The target was a bacterial protein annotated as a pathogenicity locus, possibly a single domain of it, and the binder was a nanobody.

Target sequence: MTTESRSADRALRSLQSLPGIGPSLAADLARLGFREPEDLAGQDGLTLFRMLEAHTGLRQDPLVLDAFRCACHSASSLEHDKELIKPWVWARTRPSRMELALM

Starting nanobody sequence: QVQLQESGGGLVQAGGSLRLSCKASGITFSKYLMTWYRQAPGKERELVALILPRGRANTVDSVKGRFTISRDNVQNTVYLEMNNLKPEDTAVYYCNANRGKDGLDYWGQGTQVTVSS

This is the structural model for those sequences.
Amino acid sequence: MTTESRSADRALRSLQSLPGIGPSLAADLARLGFREPEDLAGQDGLTLFRMLEAHTGLRQDPLVLDAFRCACHSASSLEHDKELIKPWVWARTRPSRMELALM
Amino acid sequence: QVQLQESGGGLVQAGGSLRLSCKASGITFSKYLMTWYRQAPGKERELVALILPRGRANTVDSVKGRFTISRDNVQNTVYLEMNNLKPEDTAVYYCNANRGKDGLDYWGQGTQVTVSS
Repeated sequence: MTTESRSADRALRSLQSLPGIGPSLAADLARLGFREPEDLAGQDGLTLFRMLEAHTGLRQDPLVLDAFRCACHSASSLEHDKELIKPWVWARTRPSRMELALM
Repeated sequence: QVQLQESGGGLVQAGGSLRLSCKASGITFSKYLMTWYRQAPGKERELVALILPRGRANTVDSVKGRFTISRDNVQNTVYLEMNNLKPEDTAVYYCNANRGKDGLDYWGQGTQVTVSS
């Protein structure tokens, strides 16, 4: 059992405290180097989504963008609107693939 | 005006080392997530390393143990120290700066790294 392995396990548990972040997305974030919710504070969900696509070389499910936006909002805010901690609410303002390409 | 300028690229033999620098101006550098990407001819741009404003750093698995990212918030510069270089590391390396909320990021013009066998 390595120190790196134990650190990765703690990161997985800690990241899953964020709304929208289950085991799979926590593993993705940990691979990118995020270890705790505070690491997402002040970050942008679209930035994380694009990082994941660049890391894997694979296009990601748009639901991942919704989850990342929700998680970054939750990590950045001391006060949470009940609706904005629901990942699916973020689908309403999700940029289209065309809009993402223009950004 | 925001500017990111990469430097330190060049031609090096396999097994060699290079240190890339990216100097930033026109931003509050210490608040930015800084990232290195690379793009080989005919391939999509890929993530190499990142360093958070808080200083937490990570490199992707393919370069882990060989590349190290660091930042100097006094000199407004992010570095990529590349050791044990391999021909597959040949690419244009780009610096990126991002600070949340509006989705805007800034890109450098890139610096060429060529690793010969």

The site combined helical residues (Arg31, Leu32, Glu38, Asp39, Thr47, Met51, Ala54 and His55) with loop residues (Gly33 to Glu36 and Gly42 to Asp44). Numbering runs sequentially along each chain and follows no antibody convention. All structures and binding effects were computed, not measured. Each mutant was built on the best design so far, called the working design, and compared with it.

L50Y+N58Y, both in CDR2, was predicted to destabilize the complex. The nanobody's Leu50 had rested against target Met51, while its Asn58 had hydrogen-bonded to the backbone of target Arg31 and Leu32. With tyrosines in both places, no reliable binding arrangement emerged. The rings may have been hard to accommodate, but neither could be blamed individually.

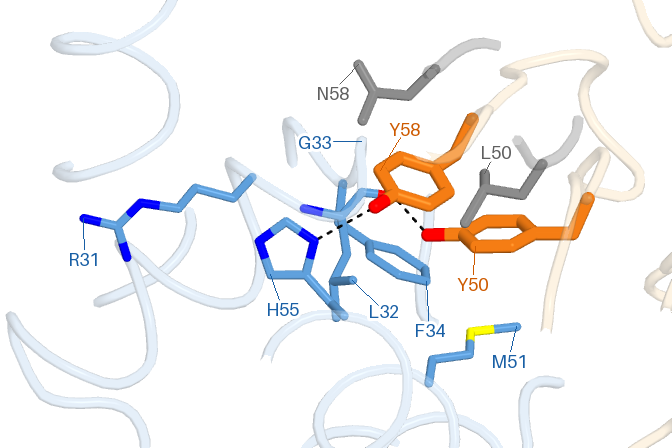
L50Y+N58Y near target Arg31, Leu32, Gly33, Phe34, Met51 and His55, with old side chains gray, new ones orange and target residues blue. These views use one predicted model apiece and draw its polar contacts as dashes; the description keeps to bonds found in a majority of the models.

K101E, in CDR3, was predicted to leave stability essentially unchanged and was not kept. Lys101 had only grazed target Asp44, and the glutamate made no lasting contact, so the charge reversal had little to disrupt.

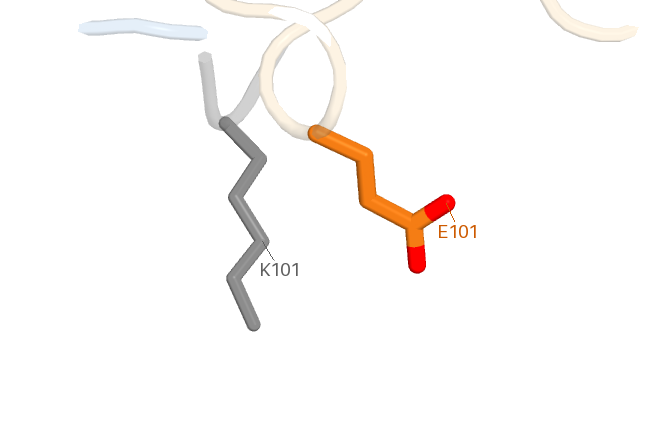
K101E, with no target residue near enough to be drawn.

For N58E, the prediction was strong destabilization. The asparagine's bonds to the target backbone at Arg31 and Leu32 gave way to an uncertain pose. An amide can donate hydrogen bonds to backbone carbonyls, whereas a carboxylate cannot, which may explain the loss.

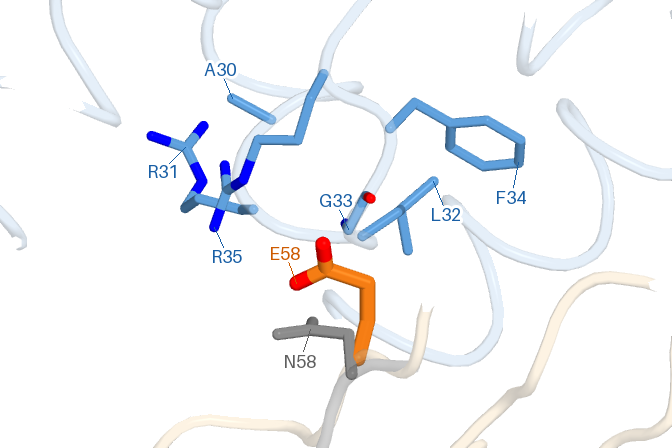
N58E laid onto the earlier design's pose, beside target Ala30 to Arg35.

L33V, in CDR1, was also predicted to destabilize the complex greatly. Leu33 had lain against target Met51, and the valine mutant could not be placed with confidence. The shorter side chain may have withdrawn nonpolar contact that this particular design depended on.

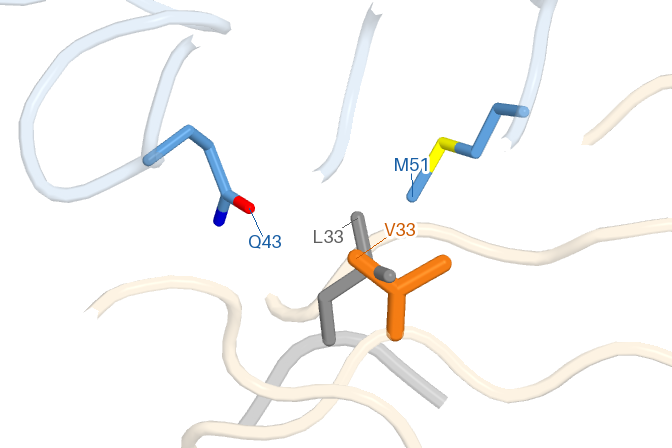
L33V beside target Gln43 and Met51.

A large predicted destabilization followed L52I. In CDR2, Leu52 had nestled against target Phe34 and Asp39, but its isomer gave no dependable pose. Isoleucine branches closer to the backbone, so shape probably mattered here as well as hydrophobicity. The starting nanobody remained the working design.

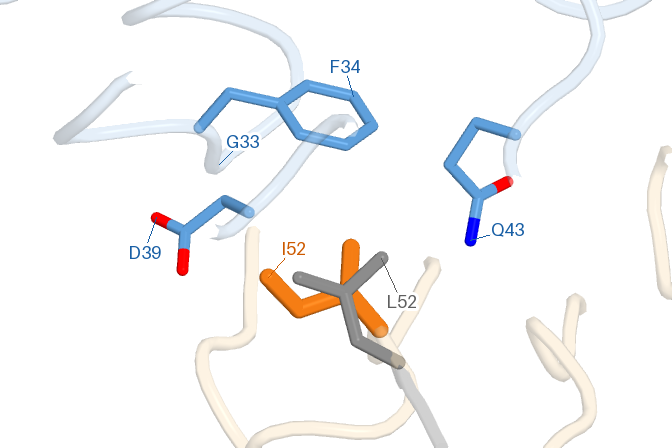
L52I among target Gly33, Phe34, Asp39 and Gln43.

L50W was predicted to stabilize the complex and became the working design. Where leucine had reached only target Met51, tryptophan spanned Leu32, Met51 and His55 and hydrogen-bonded to the Leu32 backbone. The indole, a broad nonpolar face with an NH donor, appeared well suited to this patch. Nearby, nanobody Arg56 gained a hydrogen bond to the backbone of target Gly33 but lost its salt bridge to Glu36 and its packing against Asp39. Nanobody Asn58 no longer pressed against target Leu32.

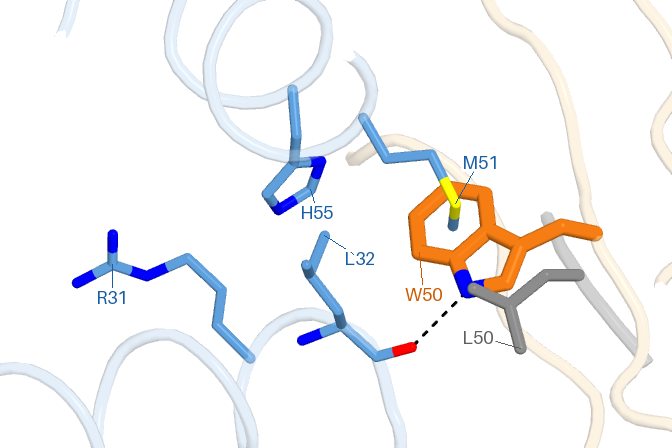
L50W beside target Arg31, Leu32, Met51 and His55.

On this background, K101E was predicted to stabilize the complex and was carried forward. Lys101 had merely brushed target Gly42, the glutamate again found no steady partner, and nanobody Asn58 lost its bond to the Arg31 backbone. These contacts did not explain the gain.

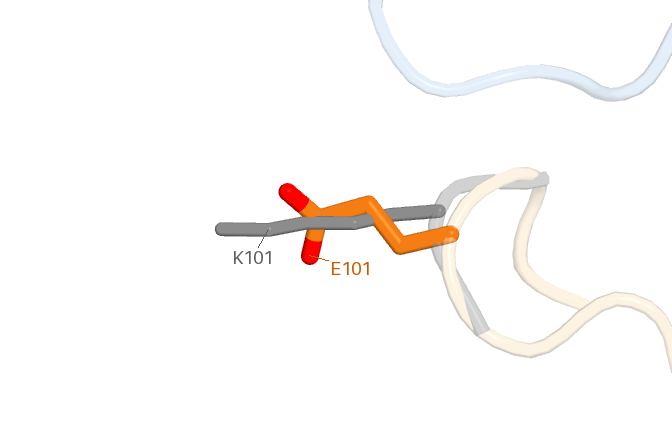
K101E in the Trp50 design, with no target residue within drawing range.

P53R+R99L was predicted to destabilize the complex severely. Pro53 in CDR2 and Arg99 in CDR3 had scarcely met the target, at Gln43 and Gly42 respectively. The new Arg53 hydrogen-bonded to the target backbone at Glu38 and Ala41, Leu99 leaned on Gly42, and nanobody Glu101 reached target Trp90. Added contacts thus did not guarantee a better design, and the responsible substitution was not isolated.

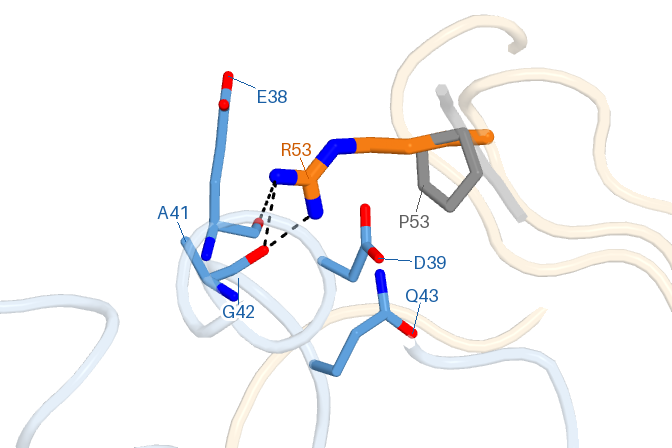
P53R beside target Glu38, Asp39, Ala41, Gly42 and Gln43.

Tried again, L33V had a roughly neutral predicted effect and was not adopted. Valine only skimmed target Gln43 and Met51, and the interface shifted. Nanobody Leu47 and Trp50 left target His55, and Arg56 lost its bond to Gly33. In exchange, nanobody Leu52 met target Gly33, Val60 met Ala54, and Asn58 regained the Arg31 backbone. Trp50, which also covered Met51, may have made the leucine less necessary.

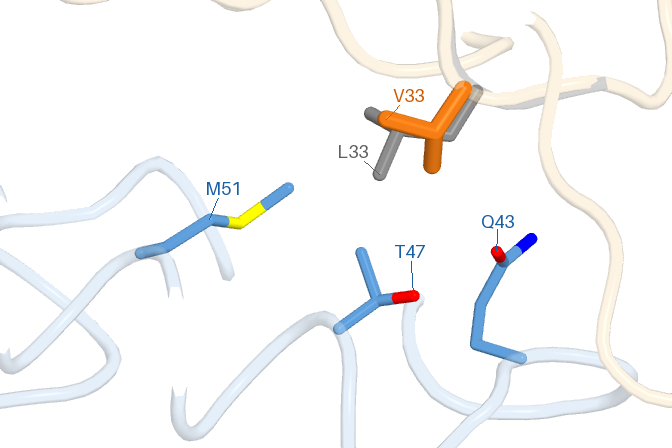
L33V beside target Gln43, Thr47 and Met51.

D102L, in CDR3, was predicted to destabilize the complex markedly. Neither aspartate nor leucine held a contact with the target. Nanobody Glu101 moved against target Gly42, while nanobody Leu33 and Leu47 lost their contacts with Met51 and His55 respectively, suggesting an indirect effect.

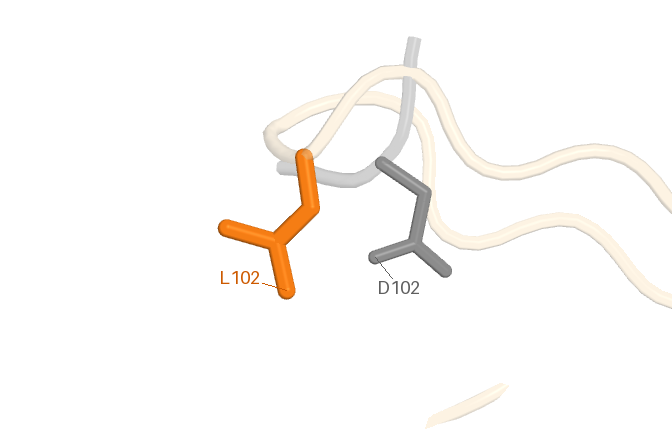
D102L, with no target residue close enough to appear.

The pair P53T+L104E was predicted to stabilize the complex, and both substitutions entered the working design. Thr53 grazed target Gln43 much as proline had, and position 104 in CDR3 stayed clear of the target with either residue. The contacts offered no explanation, and the benefit could not be assigned to one substitution.

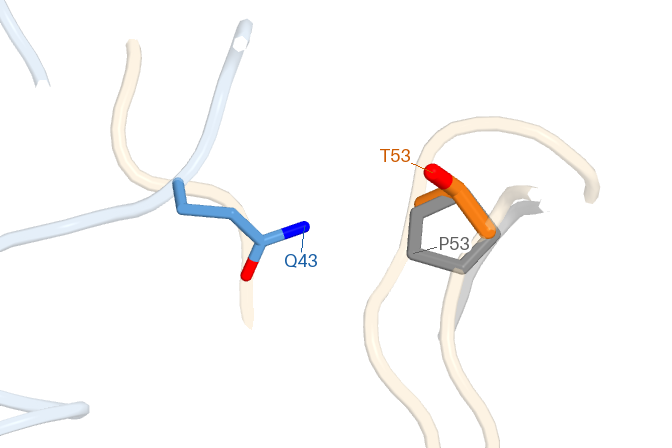
P53T beside target Gln43.

In the updated design, D102L again brought a large predicted destabilization. Position 102 still made no steady contact, and nanobody Glu101 once more settled against target Gly42. The aspartate may have helped to shape CDR3 or contributed useful charge, although the contacts established neither role.

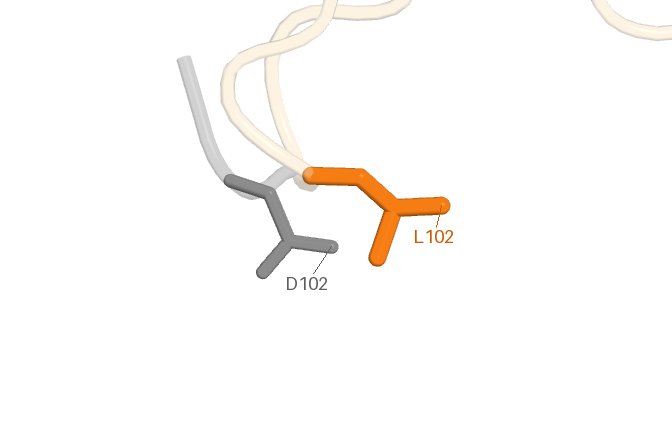
D102L in the design carrying Thr53 and Glu104, with no target residue in range.

W50L+G103N was predicted to destabilize the complex sharply, and no convincing pose remained. The reversion removed the indole that had bonded to target Leu32 and covered Met51 and His55, whereas Gly103 in CDR3 had held no target contact. Loss of the tryptophan was the likelier cause, though replacing a glycine can also constrain a loop.

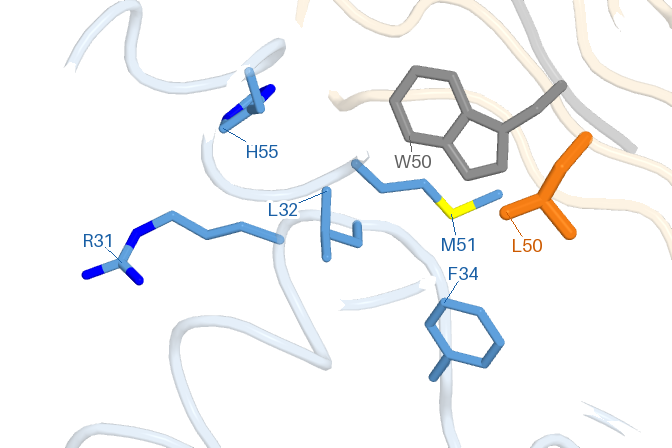
W50L beside target Arg31, Leu32, Phe34, Met51 and His55.

R54Y, in CDR2, was predicted to be strongly destabilizing. Arg54 had formed salt bridges with target Glu36 and Asp39 and lain along Glu38 and Asp39. Tyrosine kept only the packing against Asp39. Nanobody Arg56 picked up a salt bridge to that aspartate, but this apparently could not replace a positive charge set within the acidic cluster.

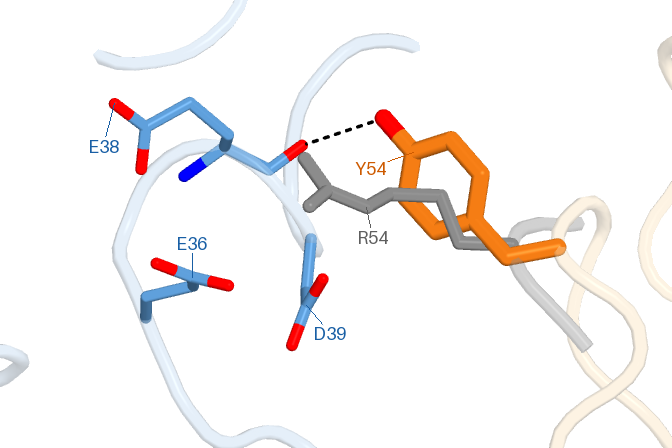
R54Y beside target Glu36, Glu38 and Asp39.

With R54N+R56D, the complex was likewise predicted to be much less stable. Asn54 hydrogen-bonded to target Asp39 and the Gly33 backbone, but the salt bridges were gone. Arg56 had rested on target Gly33 and Arg35, close to the latter's like charge, and Asp56 retained only Gly33. Nanobody Leu52 and Asn58 gained contacts with target Gly33 and the Leu32 backbone respectively. Removing both arginines and adding an acid near an acidic patch probably outweighed these gains and any relief of repulsion.

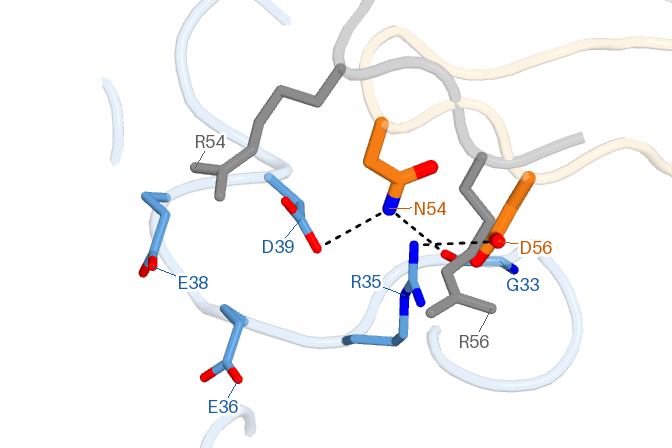
R54N+R56D beside target Gly33, Arg35, Glu36, Glu38 and Asp39.

R56L+G100P was predicted to destabilize the complex substantially and yielded no trustworthy pose. Arg56 had contacted target Gly33 and Arg35, and Gly100 in CDR3 had formed a main-chain hydrogen bond with target Gly42. Proline lacks an amide hydrogen and restricts the backbone, so it could have broken that pairing, but its effect was not separated from the loss of arginine.

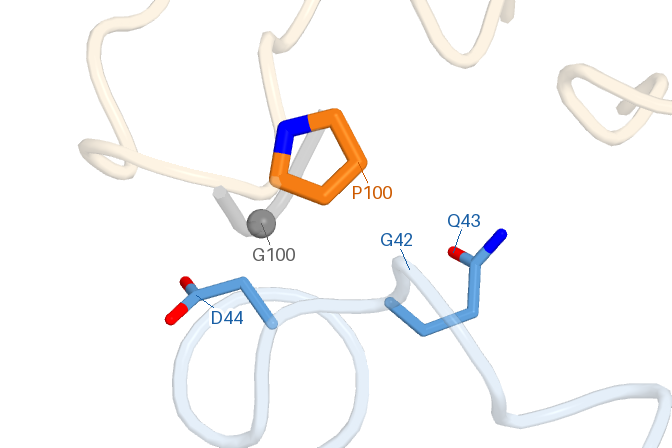
G100P beside target Gly42, Gln43 and Asp44.

L33I+N58Q made little difference to predicted stability, and the working design stood. Ile33 kept target Met51 and added Gln43. Asn58 by now only brushed target Leu32 and Gly33, whereas the longer Gln58 hydrogen-bonded to the Arg31 backbone. Nanobody Leu52 and Val60 gained contacts with target Gly33 and Ala54, while nanobody Leu47 and Arg54 lost their packing on His55 and Asp39. These conservative changes seemed to trade one set of contacts for another.

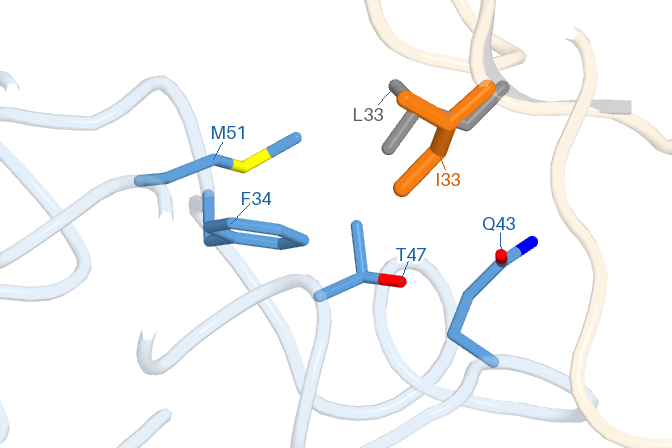
L33I beside target Phe34, Gln43, Thr47 and Met51.

W50L alone was predicted to destabilize the complex greatly. Without the tryptophan's backbone bond and its coverage of target Leu32, Met51 and His55, the nanobody had no well-defined placement. This isolated the importance of Trp50 and showed that the other retained substitutions could not compensate for its loss.

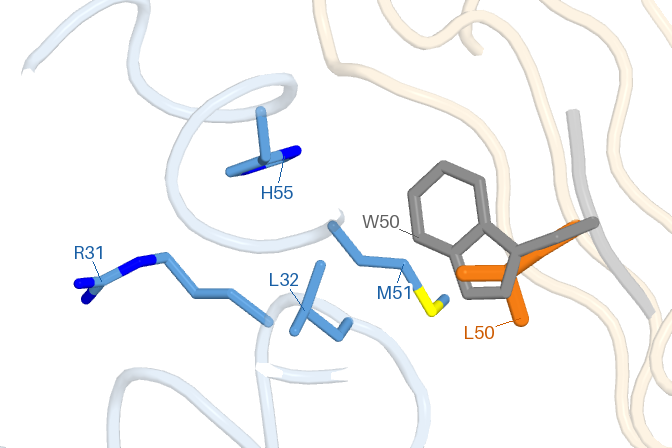
W50L as a single substitution, beside target Arg31, Leu32, Met51 and His55.

For W50L+E101L, strong destabilization was again predicted, with no reliable pose. Glu101 had only lightly met target Gly42, while Trp50 had bridged Leu32, Met51 and His55. The reversion was sufficient to account for the result, and leucine at 101 did not rescue it.

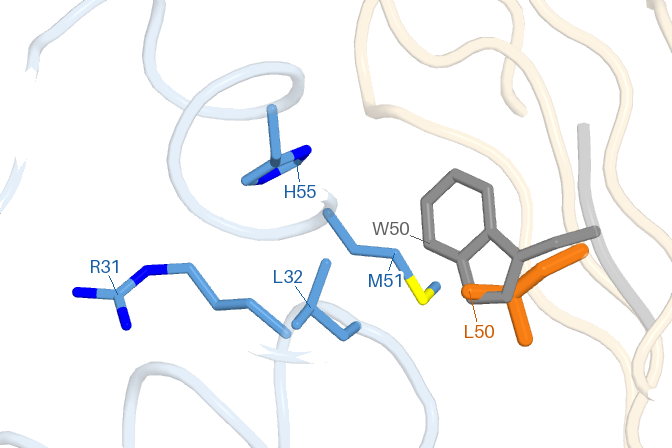
W50L from the W50L+E101L mutant, beside target Arg31, Leu32, Met51 and His55.

The best design overall carried L50W+P53T+K101E+L104E. It was predicted to form a far more stable complex than the starting nanobody, with a confidently modelled interface.

Final nanobody sequence: QVQLQESGGGLVQAGGSLRLSCKASGITFSKYLMTWYRQAPGKERELVAWILTRGRANTVDSVKGRFTISRDNVQNTVYLEMNNLKPEDTAVYYCNANRGEDGEDYWGQGTQVTVSS

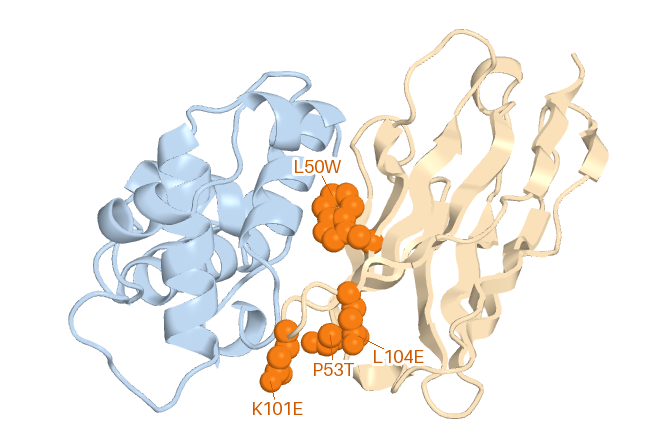
The whole final complex, with the target pale blue, the nanobody pale orange and the side chains that differ from the start as orange spheres.

Taken together, the predictions favored a binder that covered the target's largely nonpolar patch and answered its acidic cluster with positive charge. Tryptophan at nanobody position 50 served the first purpose, spanning target Leu32, Met51 and His55 while bonding to the backbone. Around it, nanobody Leu33 met target Met51, framework Leu47 met Ala54 and His55, and Leu52 met Phe34. Arginine at 54 served the second purpose by pairing with target Glu36 and Asp39, with nanobody Arg56 alongside on Gly33 and Arg35. From CDR3, Asn98 hydrogen-bonded to target Thr47 and Gly100 to Gly42, although neither was tested alone.

Away from the main contacts, the predictions favored keeping Asp102 and accepted Glu101 and the Thr53 and Glu104 pair, for reasons that remained unclear. Position 33 tolerated other aliphatic residues in designs containing Trp50. The changes to avoid, on the computed evidence, were shrinking Trp50 to leucine, removing the charge at 54, and placing isoleucine at 52, glutamate at 58 or leucine at 102. Proline at 100 and replacements for Arg56 were also suspect, but were tried only in combination.